Side-chain changes in an antibody Fv directed at a Dabb family protein

The target was a Dabb family protein from Kiritimatiellota, possibly a single domain of it.

Target sequence: MIKHIVIWTMKEEATLEQKTEMKNRLEALDGKVSELRKIEVGIDDDSGTISLTSEFDSIDDLNAYQEHPDHQAVVGLVRTLVCSRIACDYTA

Starting antibody Fv: VH: EVQLQQSGAELARPGASVKLSCKASGYTRTPGPIQWVKQRPGQGLEWIGAIGISYGDARYIQNFKGKATLTADKSSSTAYMQLSSLASEDSAVYYCARIDFWDIMSKDDYWGQGTSVTVSS VL: DIVMTQSPASLSMAIGEKVTIRCITSTDIHDFINWYQQKPGEPPKLLISENYVRQPGVPSRFSSSGYGTDFVFTIENMLSEDVADYYCLQALDLPLTFGGGTKLEIK

The site comprised a helical surface running from about I59 to T80, the loop residue E35, and the strand residues R85 and D89. At the start, CDR-H2 lay against A64 through P69, while CDR-H3 and the light chain gathered around R79. Numbering is sequential along each chain, and antibody positions are labelled heavy-chain or light-chain to distinguish them from the target's. All structures and binding effects were computed, and none was measured.

1. The first mutant combined heavy-chain T28→K, G52→A and D57→E, and was predicted to be harmless. In CDR-H2, the added methyl group of heavy-chain A52 packed against target E67, and the longer heavy-chain E57 still rested on target P69. Heavy-chain K28 only grazed the target. Heavy-chain R98 gained a salt bridge to E67 as heavy-chain P31 lost its packing there, with no net benefit.

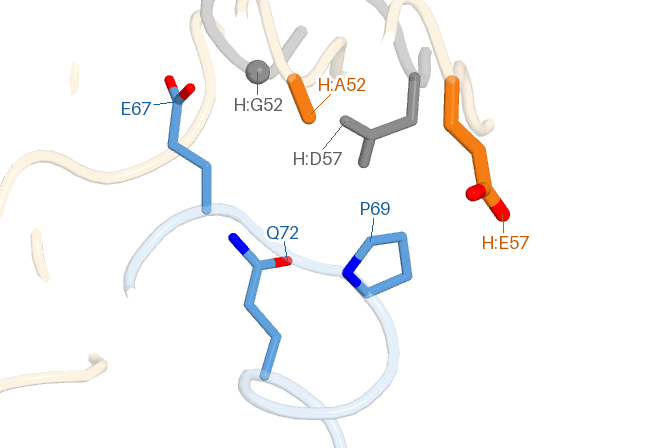
Heavy-chain D57→E and G52→A near target E67, P69 and Q72, with old side chains gray, new ones orange and target residues blue. The close-ups each come from a single predicted structure, whose polar contacts are dashed; a bond that most other predictions lack is treated as absent in the text.

2. Heavy-chain R29→H, I104→Y and M105→F left the modelled interface about as good as the original. The shorter histidine gave up the CDR-H1 salt bridge to target D89. In CDR-H3, heavy-chain Y104 kept target R79 and R85 but lost V78, while heavy-chain F105 packed on R85. Either the salt bridge was dispensable here or the new aromatic packing made up for it.

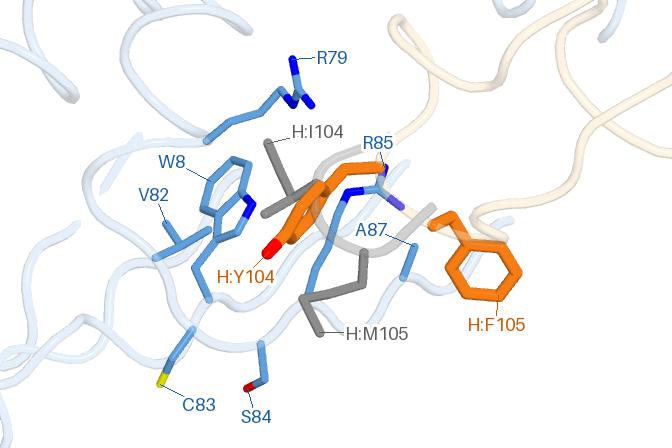
Heavy-chain I104→Y and M105→F near target R79, V82 and R85.

3. With heavy-chain D57→Q and light-chain L92→R, there was no predicted gain or loss. The glutamine loosened the contact with target P69, and the CDR-L3 arginine, like the leucine before it, only brushed target R79. Heavy-chain Y55 traded its hydrogen bond to target E35 for bonds to E67 and H68, suggesting that CDR-H2 had alternative ways to settle.

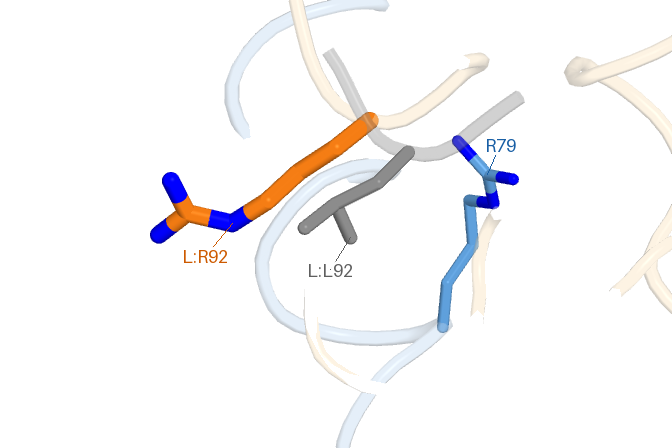
Light-chain L92→R beside target R79.

4. Heavy-chain Y55→M, F101→L and D103→S together were predicted to be harmful. Heavy-chain Y55 had hydrogen-bonded to target E35 and packed across A64, E67, H68 and P69, while heavy-chain D103 had paired with target R85. Methionine lacks the ring and hydroxyl, and serine lacks the charge. These are plausible costs, but the mutant could not be placed reliably enough to confirm them.

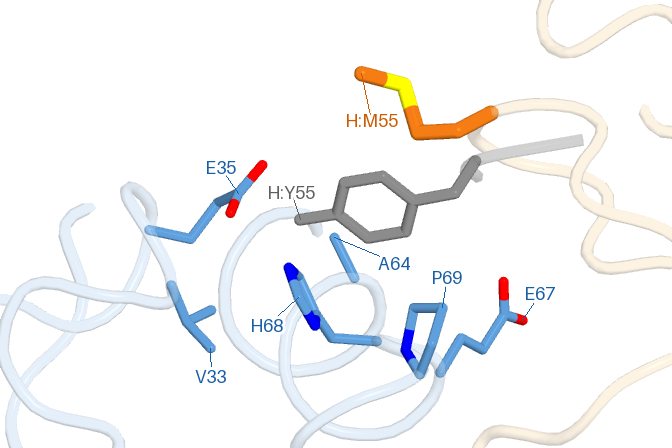
Heavy-chain Y55→M, overlaid on the earlier design's pose, near target E35, A64, E67, H68 and P69.

5. Heavy-chain G32→E and I53→D brought a large predicted loss. Both original residues, in CDR-H1 and CDR-H2 respectively, lay at the edge of contact with target E67. Two new carboxylates near a glutamate could repel it, and replacing glycine could strain the loop. No dependable binding arrangement emerged, so both explanations remained inferences.

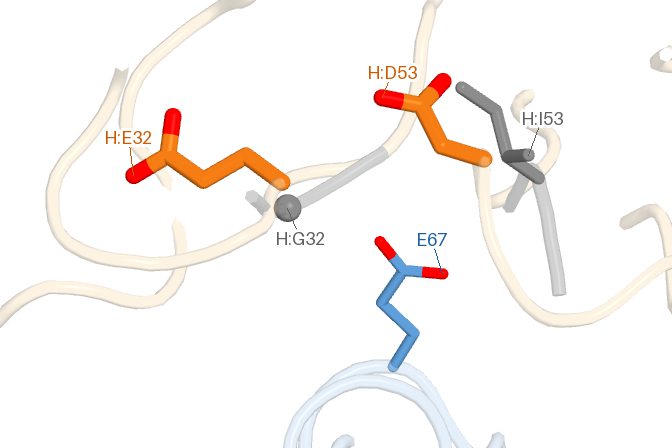
Heavy-chain I53→D and G32→E beside target E67.

6. A mutant carrying heavy-chain F101→Q and W102→F with light-chain A91→T scored level with the starting design. Heavy-chain 101 and light-chain 91 both hydrogen-bonded to target R79 through their backbones, and those bonds survived the change of side chain. The smaller ring of heavy-chain F102 still packed on target Q72 and also reached V75.

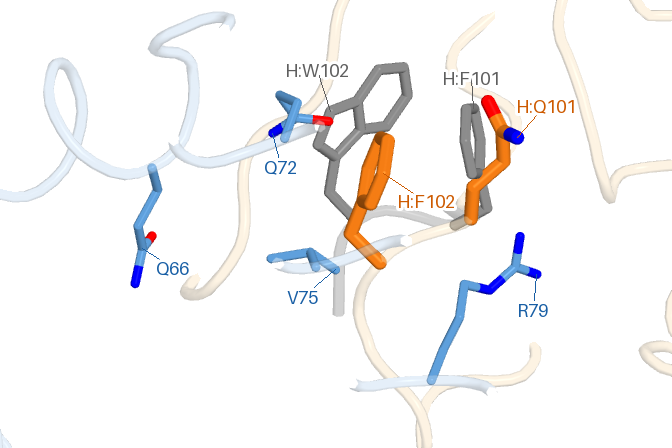
Heavy-chain W102→F and F101→Q near target Q66, Q72, V75 and R79.

7. When heavy-chain S54→Y was paired with light-chain D31→E, the modelled interface improved. The tyrosine gave up serine's side-chain hydrogen bond to target E67 but kept the backbone bond, extended its packing to N63 and hydrogen-bonded to D60. Framework residue heavy-chain K74 also formed a salt bridge with D60. In CDR-L1, the aspartate had made no lasting contact, whereas glutamate, one methylene longer, paired with target K11. Either mutation could have supplied the gain, and both were carried forward in the best design so far.

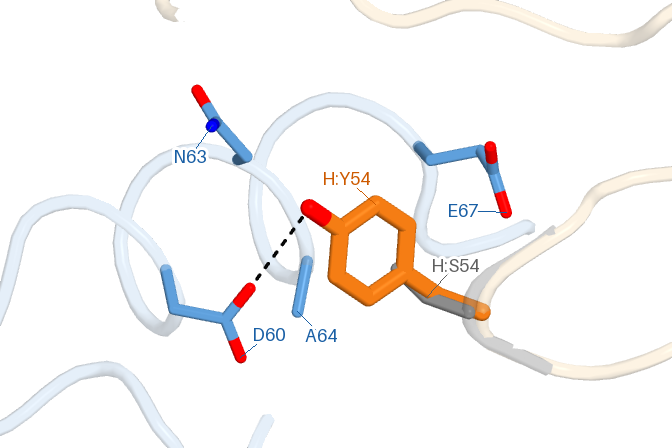
Heavy-chain S54→Y beside target D60, N63, A64 and E67.

8. Heavy-chain P33→F, D103→G and S106→I scored below the best design so far. The phenylalanine packed on target E67 and Q72, yet both polar links to target D60 disappeared, as did the packing of heavy-chain I104 on R85. Heavy-chain D103 now had only marginal contacts to lose, and heavy-chain 106 stayed clear of the target. Removing a proline and adding a glycine may have unsettled the loops.

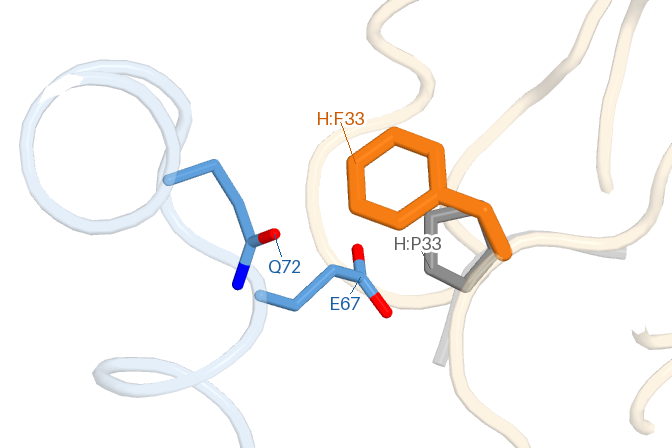
Heavy-chain P33→F beside target E67 and Q72.

9. The combination of heavy-chain Y54→H and M105→Q was predicted to be harmless. Histidine preserved the packing on target N63, A64 and E67 and the backbone bond to E67. Both links to target D60 were lost, and the glutamine abandoned methionine's packing on target R85. None of those lost contacts appeared essential in this design.

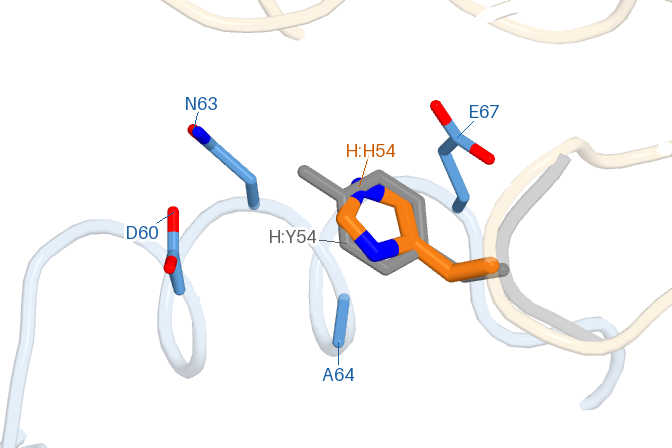
Heavy-chain Y54→H beside target D60, N63, A64 and E67.

10. Heavy-chain Y54→I with light-chain L92→A also made little predicted difference. Isoleucine still covered target A64 and E67, though it missed D60 and N63, so a ring was evidently not required here. The backbone bonds from light-chain 92 and heavy-chain F101 to target R79 lapsed, while heavy-chain Y55 gained a bond to the backbone of target A64, perhaps in partial compensation.

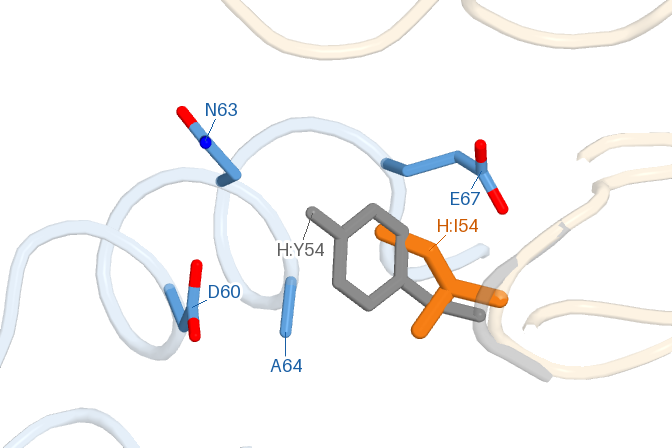
Heavy-chain Y54→I with target D60, N63, A64 and E67.

11. On combining heavy-chain Y54→N with light-chain A91→Y and L92→P, the modelled interface deteriorated sharply. Both light-chain positions had made backbone hydrogen bonds to target R79. A bulky tyrosine and a conformationally restricted proline could have distorted that part of CDR-L3, while asparagine offered less packing surface in CDR-H2. The mutant's placement was too uncertain to identify the cause.

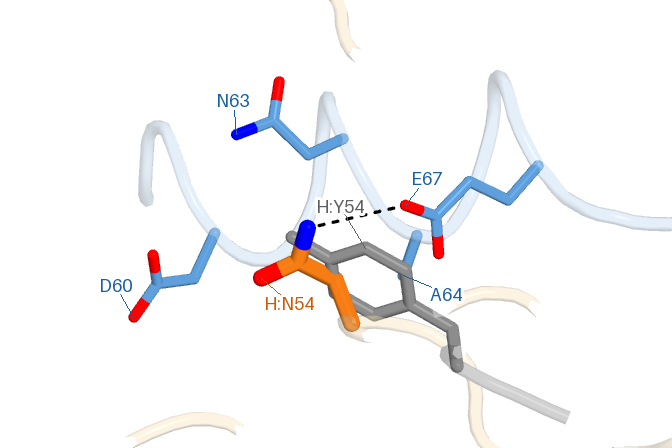
Heavy-chain Y54→N near target D60, N63, A64 and E67.

12. Heavy-chain P33→F, G52→N and Y55→F produced a predicted loss. Heavy-chain F55 retained the tyrosine's packing but, lacking a hydroxyl, could not bond to target E35. Heavy-chain N52 bonded to the backbone of target E67, while heavy-chain I53 lost its own bond to that residue and heavy-chain Y54 lost D60 and N63. The P33→F mutation, here packing on target Q72, was shared with mutant 8, making it a suspect, though it was never tested alone.

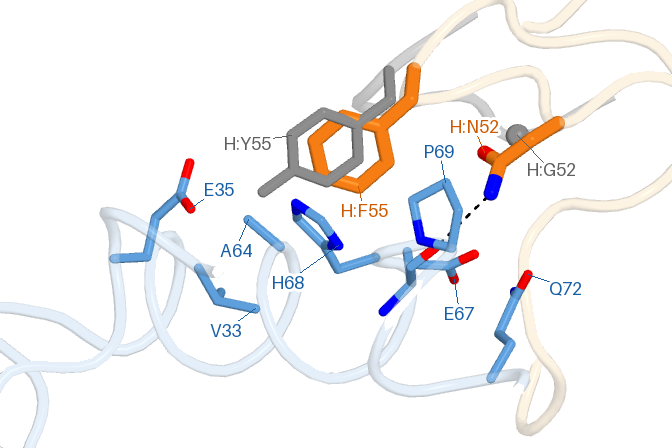
Heavy-chain Y55→F and G52→N near target E35, A64, E67, H68 and P69.

13. For heavy-chain D57→Q with light-chain F32→L, the predicted effect was neutral. Glutamine removed a negative charge close to target E67 and kept the packing on P69. The leucine in CDR-L1 held target R79 but no longer reached T80. Relief of repulsion may have offset the lost packing, or neither may have mattered much.

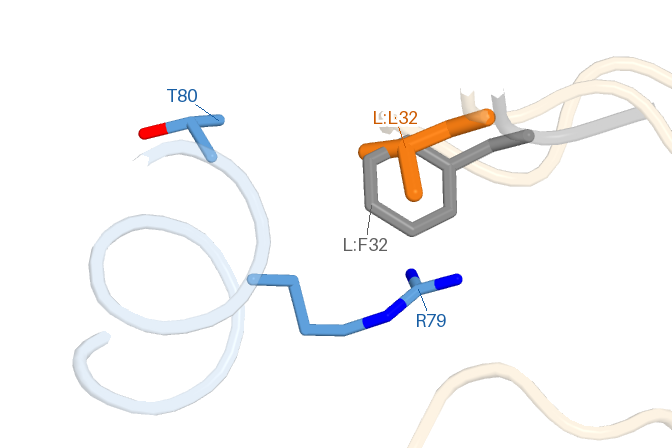
Light-chain F32→L beside target R79 and T80.

14. Heavy-chain M105→Y, together with light-chain H30→Q and L92→Y, was predicted to be helpful. Methionine had packed on target R85, but tyrosine packed on Q66 and D89 and hydrogen-bonded to both, its ring and hydroxyl suiting this polar patch between helix and strand. Light-chain Q30 exchanged packing on target T80 for a hydrogen bond to K11, and light-chain Y92 kept the backbone bond to R79. Heavy-chain T30 engaged target N63, Q66 and E67, although heavy-chain I104 lost its packing on R79 and R85. The three mutations, whose contributions could not be separated, were all kept in the best design so far.

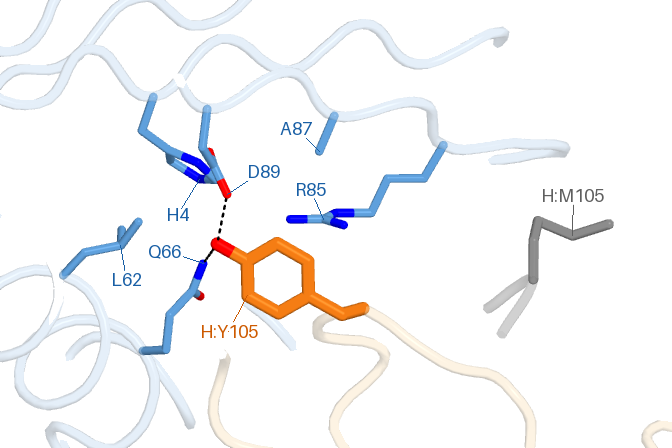
Heavy-chain M105→Y near target Q66, R85 and D89, with the old binder overlaid on the new pose.

15. The mutant with heavy-chain R29→F and Y55→S scored far below the best design so far. Phenylalanine lost the salt bridge to target D89 and found no replacement. Serine kept target A64 and made a backbone bond to E67, but relinquished E35, H68 and P69. The backbone bonds from heavy-chain T28 and T30 to target N63 also went. Since mutant 2 had tolerated losing the arginine, the missing tyrosine was the likelier cause, although the background differed.

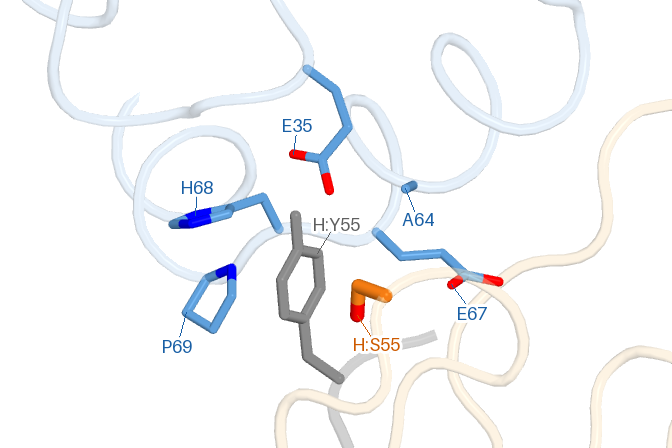
Heavy-chain Y55→S near target E35, A64, E67, H68 and P69.

16. Heavy-chain Y54→W and light-chain Y92→F were predicted to be very harmful. Tryptophan kept target A64 and E67 but lost tyrosine's packing and hydrogen bond at N63. Heavy-chain T30 lost its bond to N63, heavy-chain K74 its bridge to D60, and light-chain 92 its backbone bond to R79. Mutant 10 had tolerated similar losses, so the contacts did not fully explain the size of this effect. The larger indole may have fitted poorly against the helix.

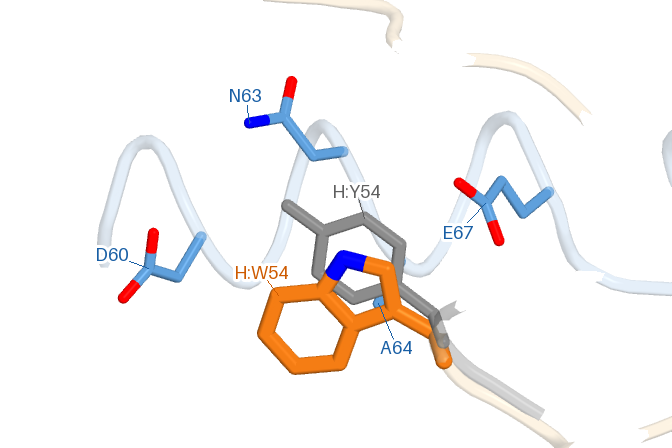
Heavy-chain Y54→W beside target D60, N63, A64 and E67.

17. After heavy-chain R29→H, Y54→G and Y105→R, the modelled interface deteriorated. Heavy-chain H29 and R105 both failed to engage target D89, although the arginine still packed on Q66. Glycine removed the side chain that had covered target N63, A64 and E67, and heavy-chain T28 and T30 lost their bonds to N63. Fresh packing on target R85 and T80 apparently did not compensate.

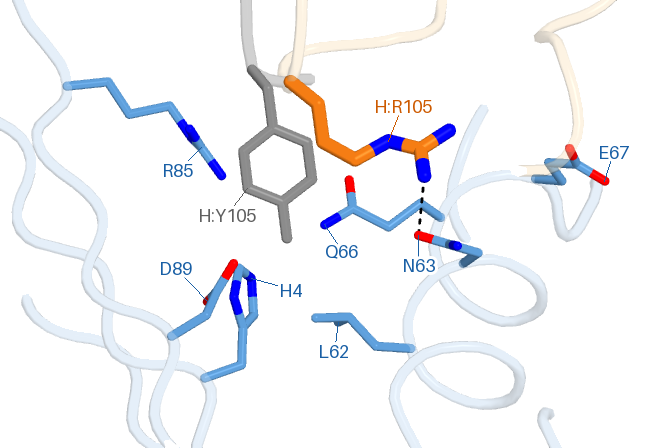
Heavy-chain Y105→R near target Q66, R85 and D89.

The best design overall was mutant 14, carrying heavy-chain S54→Y and M105→Y with light-chain H30→Q, D31→E and L92→Y. It scored far above the starting design, and its predicted interface was of moderate confidence.

Final antibody Fv: VH: EVQLQQSGAELARPGASVKLSCKASGYTRTPGPIQWVKQRPGQGLEWIGAIGIYYGDARYIQNFKGKATLTADKSSSTAYMQLSSLASEDSAVYYCARIDFWDIYSKDDYWGQGTSVTVSS VL: DIVMTQSPASLSMAIGEKVTIRCITSTDIQEFINWYQQKPGEPPKLLISENYVRQPGVPSRFSSSGYGTDFVFTIENMLSEDVADYYCLQAYDLPLTFGGGTKLEIK

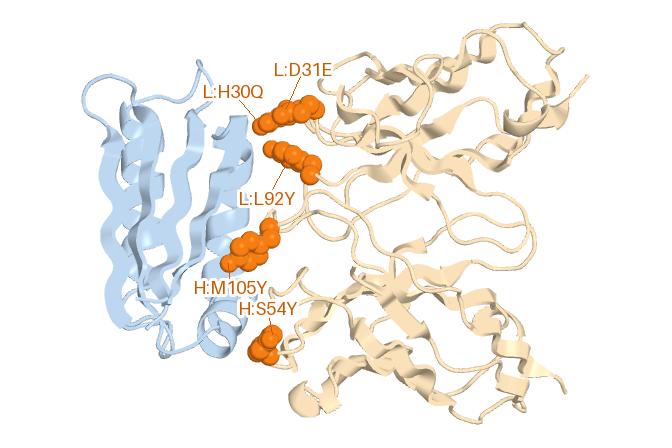
The final complex, with the target pale blue, the binder pale orange and side chains that differ from the start shown as orange spheres.

The predictions favored broad coverage of the target surface from N63 to P69 by CDR-H1 and CDR-H2. Tyrosine suited heavy-chain 55, where it packed and bonded to target E35, and every mutant replacing it scored lower. Heavy-chain 54 favored a side chain able to pack along the helix: tyrosine served, and histidine and isoleucine were tolerated in an intermediate design. Heavy-chain Y105 and R29 supplied hydrogen bonding and positive charge at the target's Q66 and D89 patch, while heavy-chain W102 provided a ring against Q72. Target K11 was met by an acid at light-chain 31 and a polar amide at light-chain 30. Target R79 was held largely by backbone bonds from heavy-chain 101 and light-chain 91 and 92, which allowed some variety of side chain.

Because mutations always came in groups, the cautions are provisional. The predictions disfavored new acids at heavy-chain 32 and 53 beside target E67, phenylalanine at heavy-chain 33, replacement of heavy-chain D103, and glycine, asparagine or tryptophan at heavy-chain 54. They also disfavored tyrosine and proline together at light-chain 91 and 92, where the backbone must approach target R79.